# Substitutions in an antibody Fv against acyl carrier protein

The target was a bacterial acyl carrier protein.

Target sequence: MPTLFERVRDVIVAQLKVKPEEVTPESHLIDDLRADSLDIVDLTIALEEAFSGDAEFEITEEDAENIRTVQDIIDFLREKGVPGD

Starting Fv, numbered sequentially along each chain: VH: EVQLVQSGAEVKKPGESLKISCKGSGYNFSDDIIGWVRQMPGKGLEWMGYIDLDFSIIRYSEKFKVQVTISADKSISTAYLQWSSLKASDTAMYYCARAYFSFDRGYYYDVWGQGTLVTVSS VL: DIVMTQTPLSLSVTPGQPASISCRSSQSLVRRRGITALHWYLQKPGQSPQLLIYEASKRFSGVPDRFSGSGSGTDFTLKISRVEAEDVGVYYCMQMLQIPLTFGQGTKVEIK

Structure prediction before any mutation:
């Protein structure tokens, strides 16, 4: 079974076109993974789609402002009821 | 009544520096995305880059990345476009524009500044 | 880069007659959730660009009903059902799907 981190990493790799090795819990979406304003929108949608089977949630603009690192994504998903390690 | 007011026309010589401004009013500037667009005399519109104040992102068209610096001062609701060394080929009208941005609806420039004419001649 | 191609580049119209401007993109402009990142601007003589149509077909606030946009994917059309003197200027399509954001070459609309 893939971990929550591994599932999140796969979404990030697909959306930001980064190498898997670049994605760590500490990676900053903008500074390290080079996301632009449009990438943030696409990533939030992709996360909603990827985890819709685990929990019902929406990532608002306010939520996105508070998500800066990969770990912040993991923490957000757990708070919304996505099971994980 | 969202407005963008740009600094006045500039007449400069090659090699001089220049910083032009775009001041926003009637909304919360710190959540804003401000783009810069060049229009050379008699030509069409060219996107130069943007600054996203909400996520602290600056991105450039590759054509302009080395030539200009985009910045902002949130405390005075002002975005900037800056040259360290002007060339005659920088003679153009420069517009700033505010992007409407919604996760549900997309992304488009809905408010434009009046433009700043920059003339660079020897 | 996404190339935006407008046709015609110049259009001379008798007042009260329809006008149609085509815009083609080098790749699909459909974003997630079906949003089309194609917008139309008018630059009247001596003025800044102003938004007419956003997301291919949605009329911006205050834009007259005679303006309409249509199309999907890579082919888009702006129509003016009855051209008026105030409609003179250069019309641009613009994609905002990916950086660098790009405009078409512009279509100059004149009254005969």
């Amino acid at each position: 079974m893939p971990t929550l981190f591994e599932r999140v990493r796969d979404v990030i790799v697909a959306q930001l076109k980064v190498k898997p090795e670049e994605v760590t819990p500490e990676s900053h979406l903008i500074d390290d993974l080079r996301a632009d304003s449009l990438d943030i929108v696409d990533l939030t949608i992709a996360l909603e789609e990827a985890f819709s089977g685990d929990a019902e949630f929406e990532i608002t603009e306010e939520d996105a402002e508070n998500i800066r690192t990969v770990q912040d994504i993991i923490d957000f998903l757990r708070e919304k009821g996505v099971p994980g390690d | 009544e969202v407005q963008l007011v740009q600094s006045g026309a500039e007449v400069k010589k090659p090699g001089e520096s220049l910083k032009i401004s775009c001041k926003g009013s009637g909304y919360n500037f710190s959540d804003d995305i401000i783009g810069w667009v060049r229009q050379m005399p008699g030509k069409g519109l060219e996107w130069m880059g943007y600054i996203d104040l909400d996520f602290s992102i600056i991105r450039y068209s590759e054509k302009f990345k080395v030539q200009v610096t985009i910045s902002a001062d949130k405390s005075i609701s002002t975005a900037y476009l800056q040259w360290s060394s002007l060339k005659a080929s920088d003679t153009a009208m420069y517009y700033c524009a505010r992007a409407y941005f919604s996760f549900d609806r997309g992304y488009y420039y809905d408010v434009w500044g009046q433009g700043t004419l920059v003339t660079v001649s020897s | 880069d996404i190339v935006m191609t407008q046709t015609p580049l110049s259009l001379s119209v008798t007042p009260g007659q329809p006008a149609s401007i085509s815009c083609r993109s080098s790749q699909s402009l459909v974003r997630r959730r079906g949003i089309t990142a194609l917008h139309w601007y008018l630059q009247k003589p001596g003025q800044s660009p102003q938004l007419l149509i956003y997301e291919a077909s949605k009329r911006f606030s205050g834009v007259p009903d005679r303006f309409s946009g249509s199309g999907s994917g890579t082919d888009f059309t702006l129509k003016i059902s009855r051209v008026e003197a105030e409609d003179v200027g250069v019309y641009y399509c613009m994609q905002m799907l990916q950086i660098p954001l790009t405009f078409g070459q512009g279509t100059k609309v004149e009254i005969k």

All structures and changes in binding were computed, and none was measured.

## Light Arg33Ile

The light Arg33Ile variant, modelled in complex with the target, was seemingly a stronger binder. In CDR-L1, arginine had rested against target Ile45 and formed a salt bridge with target Glu48. Isoleucine kept only the Ile45 contact, suggesting that a compact hydrophobic side chain suited this helical surface better than a long charged one. The substitution was carried forward.

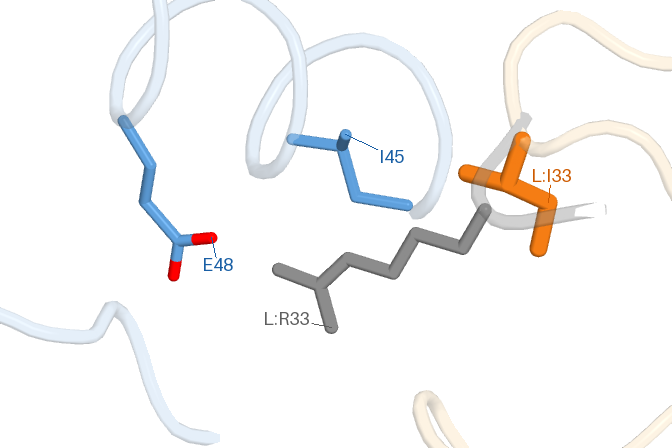
Light Arg33Ile, with the old side chain in gray, the new one in orange, and target Ile45 and Glu48 in blue. These views use one predicted model apiece and draw its polar contacts as dashes; the text counts only contacts that most of the models share.

## Heavy Phe55Asn

Predicted affinity following heavy Phe55Asn turned out essentially unchanged. The CDR-H2 ring had lain against target Ile40, Ala64 and Glu65, whereas asparagine only grazed target Ile30, Ala35, Asp36 and Ser37. The binder shifted, and heavy Tyr50 moved its hydrogen bonding from target Ser37 to Asp36, perhaps offsetting the lost packing. Phenylalanine stayed.

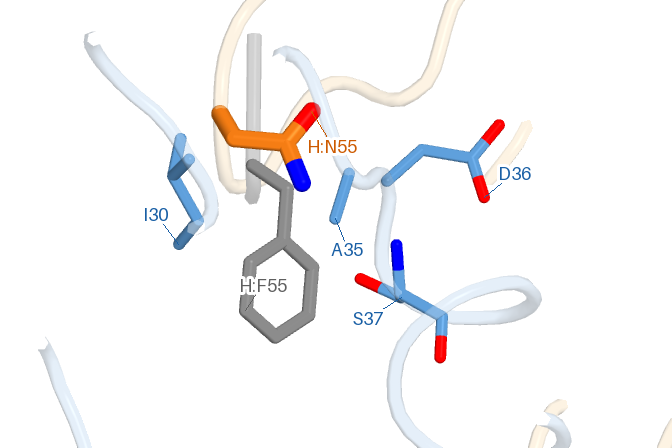
Heavy Phe55Asn near target Ile30, Ala35, Asp36 and Ser37, with the old binder overlaid on the new pose.

## Heavy Arg59Ile

Modelled engagement of the target by the heavy Arg59Ile variant waned. This CDR-H2 arginine had donated hydrogen bonds to the target backbone at loop residue Ala35 and at Ile30. Isoleucine leaned on target Asp36, but its side chain cannot form such bonds, which probably explained the loss. Arginine was retained.

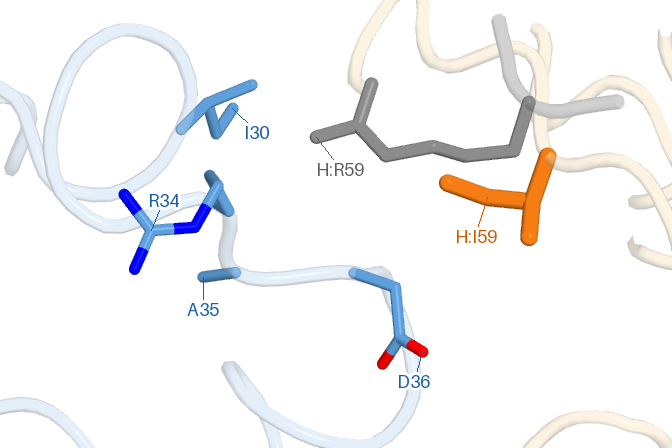
Heavy Arg59Ile with target Ile30, Arg34, Ala35 and Asp36.

## Light Arg31Tyr

For this binder, light Arg31Tyr was predicted to hinder binding severely. The CDR-L1 arginine had touched target Leu38 and paired with target Asp42. A neutral tyrosine could not replace that salt bridge, a plausible cause, but the variant could not be placed reliably and its contacts remained unknown. It was dropped.

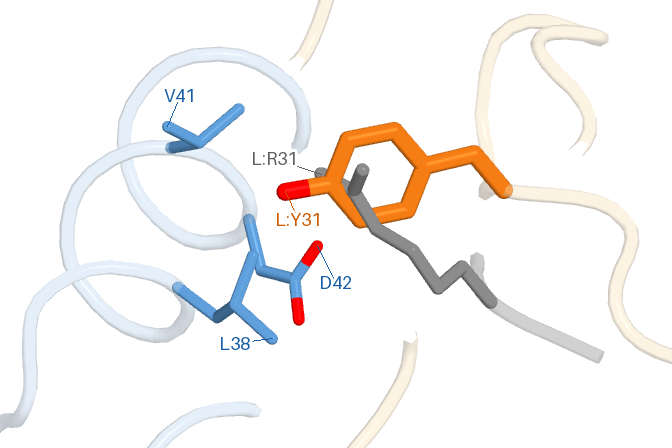
Light Arg31Tyr with target Leu38, Val41 and Asp42.

## Heavy Arg59Gln + light Arg32Gly

Modelling suggested that, upon heavy Arg59Gln + light Arg32Gly, the binder lost affinity. Glutamine touched target Asp36 without reproducing arginine's backbone hydrogen bonds. In CDR-L1, glycine gave up a salt bridge to target Glu49 and packing against target Gln15 and Ala46. Either loss could have mattered on this acidic target, and neither substitution was kept.

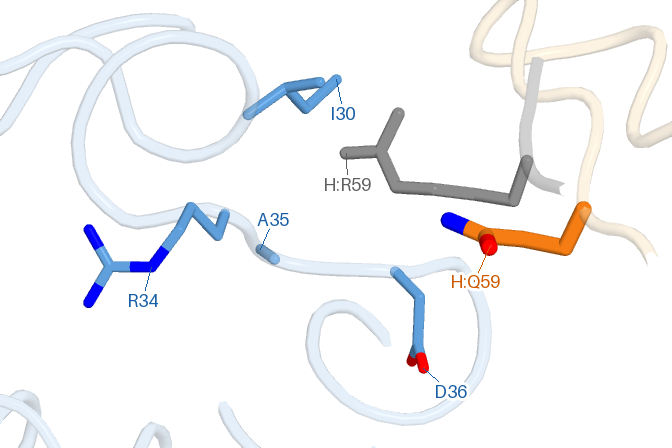
Heavy Arg59Gln with target Ile30, Arg34, Ala35 and Asp36.

## Heavy Asp54Lys + heavy Ser102Asn

In the modelled complex, the heavy Asp54Lys + heavy Ser102Asn variant appeared to bind more strongly. The CDR-H2 aspartate had sat near the like charge of target Glu65, whereas lysine formed salt bridges with target Glu61 and Glu65. Heavy position 102, in CDR-H3, only brushed Glu61 before and after. Charge reversal was the likelier explanation, although it was never tested alone. Both substitutions were carried forward.

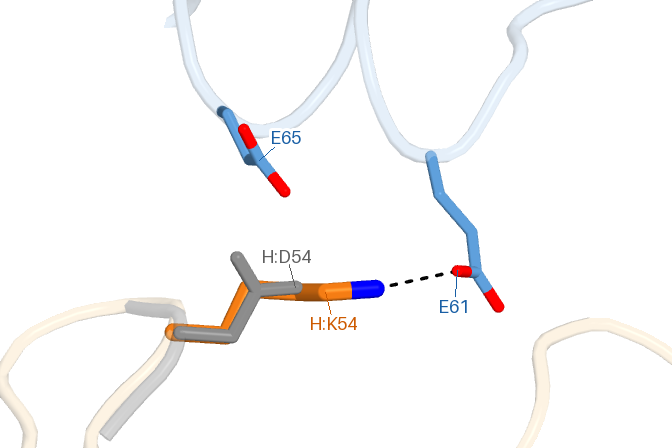
Heavy Asp54Lys with target Glu61 and Glu65.

## Heavy Arg59Tyr + light Leu97Trp

Computed affinity following heavy Arg59Tyr + light Leu97Trp turned out much lower. Tyrosine hydrogen-bonded to the target backbone at Ala35 and Asp36 instead of Ile30 and Ala35. In CDR-L3, tryptophan skimmed target Leu38 as leucine had, while heavy Phe101 lost contact with target Ser37 and Leu38. Lost charge or added bulk may have been responsible. The pair was discarded.

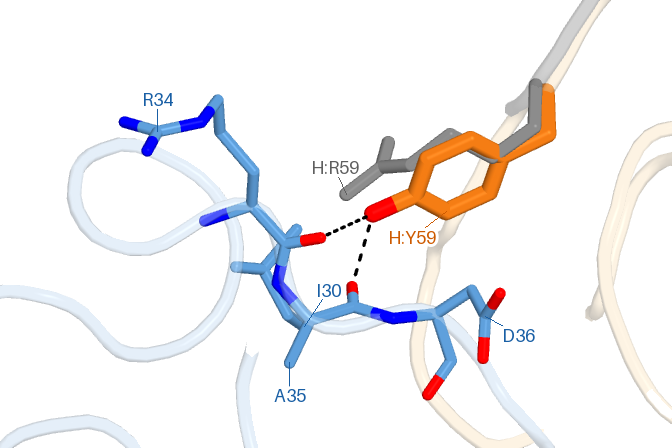
Heavy Arg59Tyr with target Ile30, Arg34, Ala35 and Asp36.

## Heavy Tyr107Asn + light Arg32Ser

Predicted engagement weakened with heavy Tyr107Asn + light Arg32Ser. Asparagine in CDR-H3 still met target Leu38, as tyrosine had. Serine hydrogen-bonded to target Asp42 but surrendered arginine's contacts with target Gln15, Ala46 and Glu49. The missing salt bridge and the smaller side chain beside Leu38 were both possible causes. The best design so far stood.

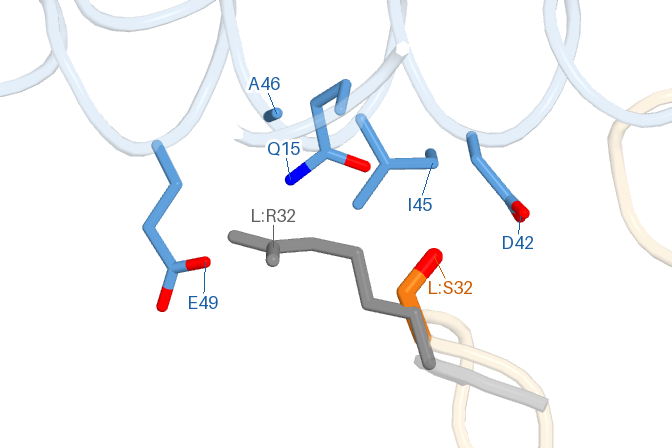
Light Arg32Ser with target Gln15, Asp42, Ile45, Ala46 and Glu49.

## Light Ile33Arg + light Leu101Phe

Light Ile33Arg + light Leu101Phe hindered binding in the model. Arginine kept the contact with target Ile45 and restored the salt bridge to target Glu48. In CDR-L3, phenylalanine reached target Leu38, where leucine had made no lasting contact, but heavy Phe101 and light Arg31 both lost touch with that residue. The new ring may have displaced useful neighbours, though the arginine could also have contributed. Neither was adopted.

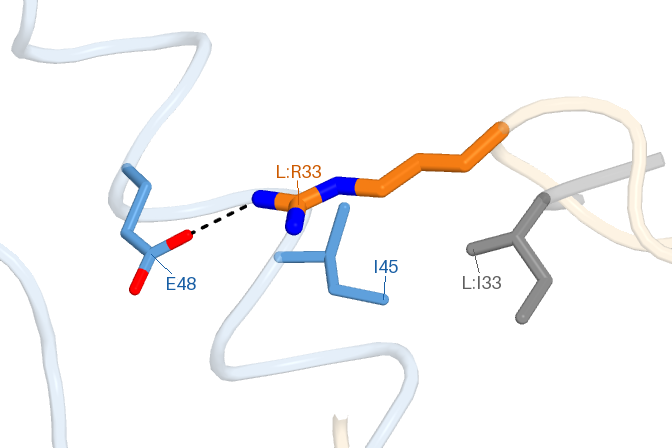
Light Ile33Arg with target Ile45 and Glu48.

## Heavy Ala99Ile

Modelling suggested that, upon heavy Ala99Ile, the binder gained affinity. Alanine in CDR-H3 had made no stable contact, whereas isoleucine reached target Leu38. The binder resettled, bringing heavy Ile33 against Leu38 too and moving heavy Tyr50 from target Ser37 to Asp36. Fuller hydrophobic enclosure of the leucine probably helped, and this became the best design so far.

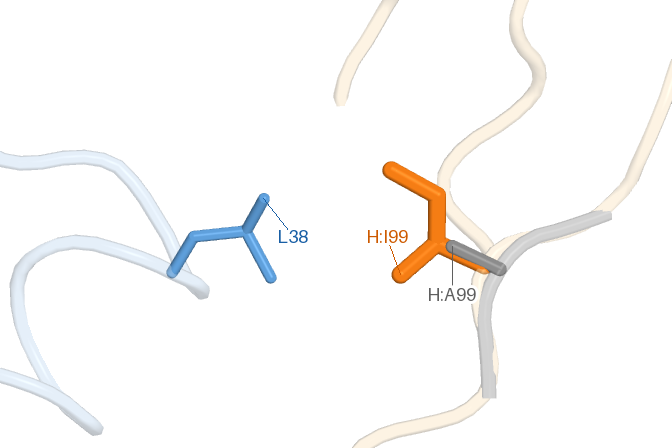
Heavy Ala99Ile near target Leu38, with the old binder overlaid on the new pose.

## Heavy Tyr50Trp + heavy Phe55Leu

The heavy Tyr50Trp + heavy Phe55Leu variant, modelled with the target, was seemingly a far weaker binder. Tryptophan kept tyrosine's hydrogen bond to target Asp36 and its contact with target Leu38, but no longer packed against Asp36. Leucine retained target Ile30 and Asp36 while losing Ser37. Heavy Ile99 also parted from Leu38, and heavy Lys54 lost its salt bridge to target Glu65, so reshaping CDR-H2 apparently disturbed the wider fit. Both substitutions were dropped.

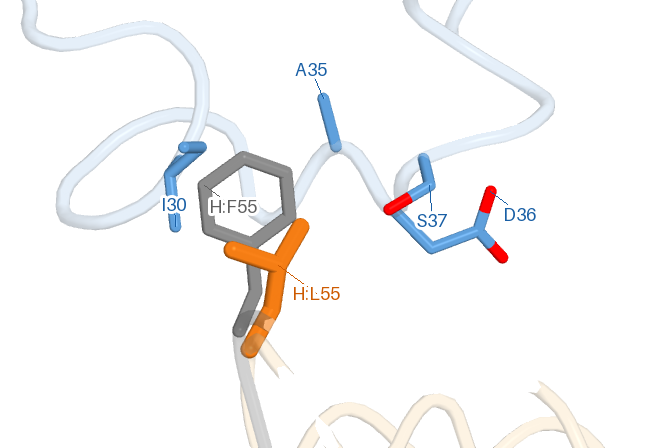
Heavy Phe55Leu with target Ile30, Ala35, Asp36 and Ser37.

## Heavy Tyr107Trp + light Arg32Gln

Predicted affinity following heavy Tyr107Trp + light Arg32Gln turned out far lower. Tyrosine had covered target Leu38, Val41 and Asp42, hydrogen-bonding to the last, whereas tryptophan met target Ser37 and Leu38. The arginine, by now against target Ile45 and Glu49 and paired with Glu48, gave way to a glutamine bonded to target Gln15. The binder moved, and heavy Ile33 left Leu38. Losing both links to the acidic helix may have been costly. The pair was set aside.

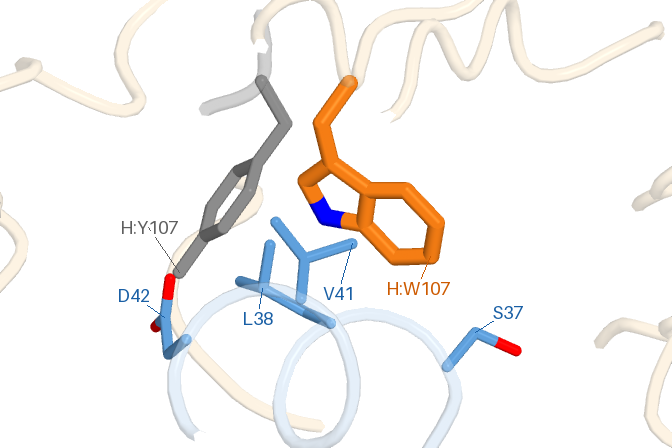
Heavy Tyr107Trp with target Ser37, Leu38, Val41 and Asp42.

## Light Ile33Arg

Computed engagement by the light Ile33Arg variant waned. Isoleucine no longer had a persistent target contact, while arginine lay against target Ile45 and Glu49, paired with Glu48 and added a backbone hydrogen bond to Glu49. Light Arg32 lost target Ile45 and heavy Tyr107 lost target Val41, but the contacts did not clearly explain the decline. Isoleucine stayed.

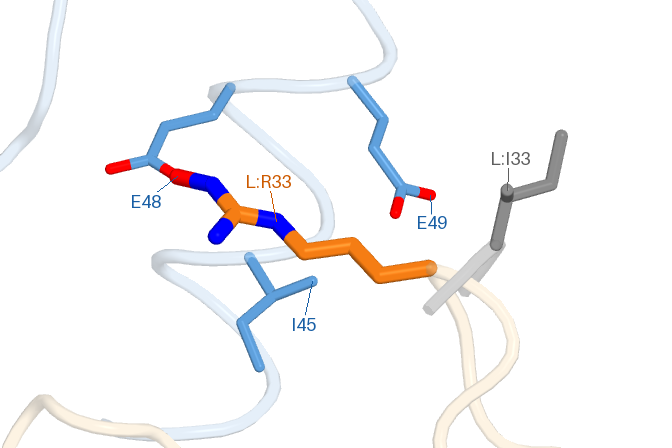
Light Ile33Arg with target Ile45, Glu48 and Glu49.

## Light Arg32Ser

On its own, light Arg32Ser was predicted to hinder binding. Serine replaced neither arginine's packing against target Ile45 and Glu49 nor its salt bridge to target Glu48. Heavy Arg105 picked up Ile45 and Glu48, apparently without making up the difference. The result suggested a need for reach and positive charge at light position 32, and arginine was retained.

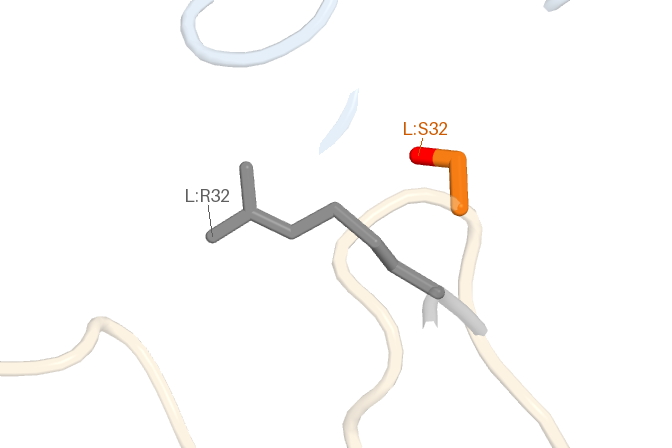
Light Arg32Ser, with the old binder overlaid on the new pose and no target residue near enough to draw.

## Heavy Tyr107Arg

Modelling suggested that, upon heavy Tyr107Arg, the binder retained roughly the same affinity. Arginine still lay against target Leu38, bonded to its backbone, and replaced the hydrogen bond to target Asp42 with a salt bridge. These gains may have balanced the lost contact with target Val41 and losses elsewhere. Tyrosine stayed.

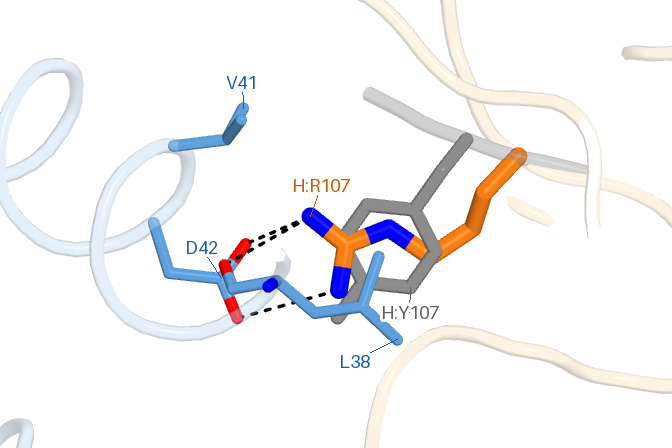
Heavy Tyr107Arg with target Leu38, Val41 and Asp42.

## Heavy Phe101Ile

The modelled heavy Phe101Ile variant was seemingly a stronger binder. The smaller CDR-H3 side chain kept target Leu38 and Val41 but released Ser37. Heavy Arg105 gained contacts with target Val41, Thr44 and Ile45, while heavy Phe103 withdrew from target Ile40, Val41 and Thr44. The benefit may therefore have come from rearrangement of the loop. The substitution was kept.

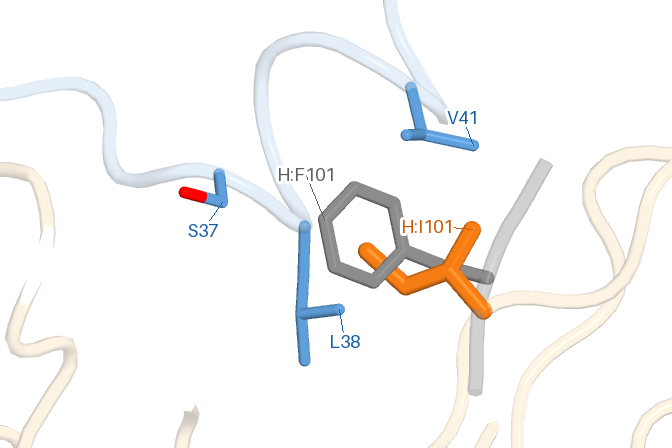
Heavy Phe101Ile with target Ser37, Leu38 and Val41.

## Light Arg33Ile + heavy Asp54Lys + heavy Ala99Ile + heavy Phe101Ile + heavy Ser102Asn

This combination was the best overall. It was predicted to bind far better than the starting Fv, and its interface was modelled with confidence.

Final sequence: VH: EVQLVQSGAEVKKPGESLKISCKGSGYNFSDDIIGWVRQMPGKGLEWMGYIDLKFSIIRYSEKFKVQVTISADKSISTAYLQWSSLKASDTAMYYCARIYINFDRGYYYDVWGQGTLVTVSS VL: DIVMTQTPLSLSVTPGQPASISCRSSQSLVRRIGITALHWYLQKPGQSPQLLIYEASKRFSGVPDRFSGSGSGTDFTLKISRVEAEDVGVYYCMQMLQIPLTFGQGTKVEIK

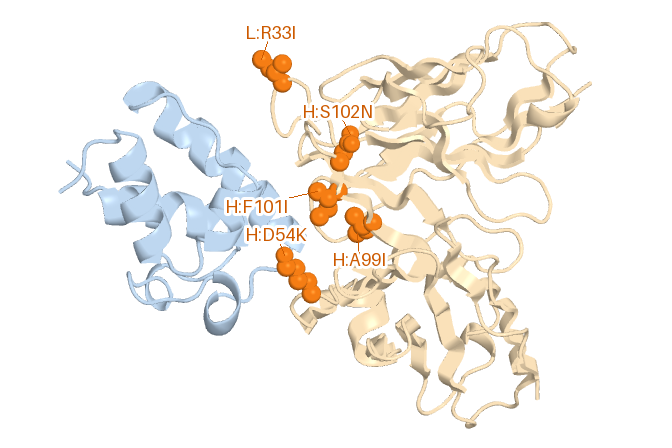
The final complex, with the target in pale blue, the binder in pale orange and side chains that differ from the start as orange spheres.

## What the predictions favored

The predictions favored a hydrophobic enclosure around target Leu38, built from isoleucines at heavy positions 33, 99 and 101 and flanked by heavy Tyr50 and Tyr107. Those tyrosines also hydrogen-bonded to target Asp36 and Asp42, respectively. Arginine was tolerated at heavy position 107, as was asparagine at heavy position 55 in an earlier design.

Around that centre, they favored long, positive side chains facing the target's acidic residues. In the final model, heavy Arg59 paired with target Asp36 and Asp39, light Arg31 with target Asp42, light Arg32 with target Glu48, and heavy Arg105 with target Glu48 and Glu58. Lysine at heavy position 54 was part of a favorable pair, although its salt bridges were absent from the final model.

They disfavored removing arginine from heavy position 59 or light positions 31 and 32, and every paired substitution that introduced tryptophan or phenylalanine near target Leu38. An extra salt bridge was no guarantee of improvement: at light position 33, the predictions preferred isoleucine even though arginine made more contact with the target.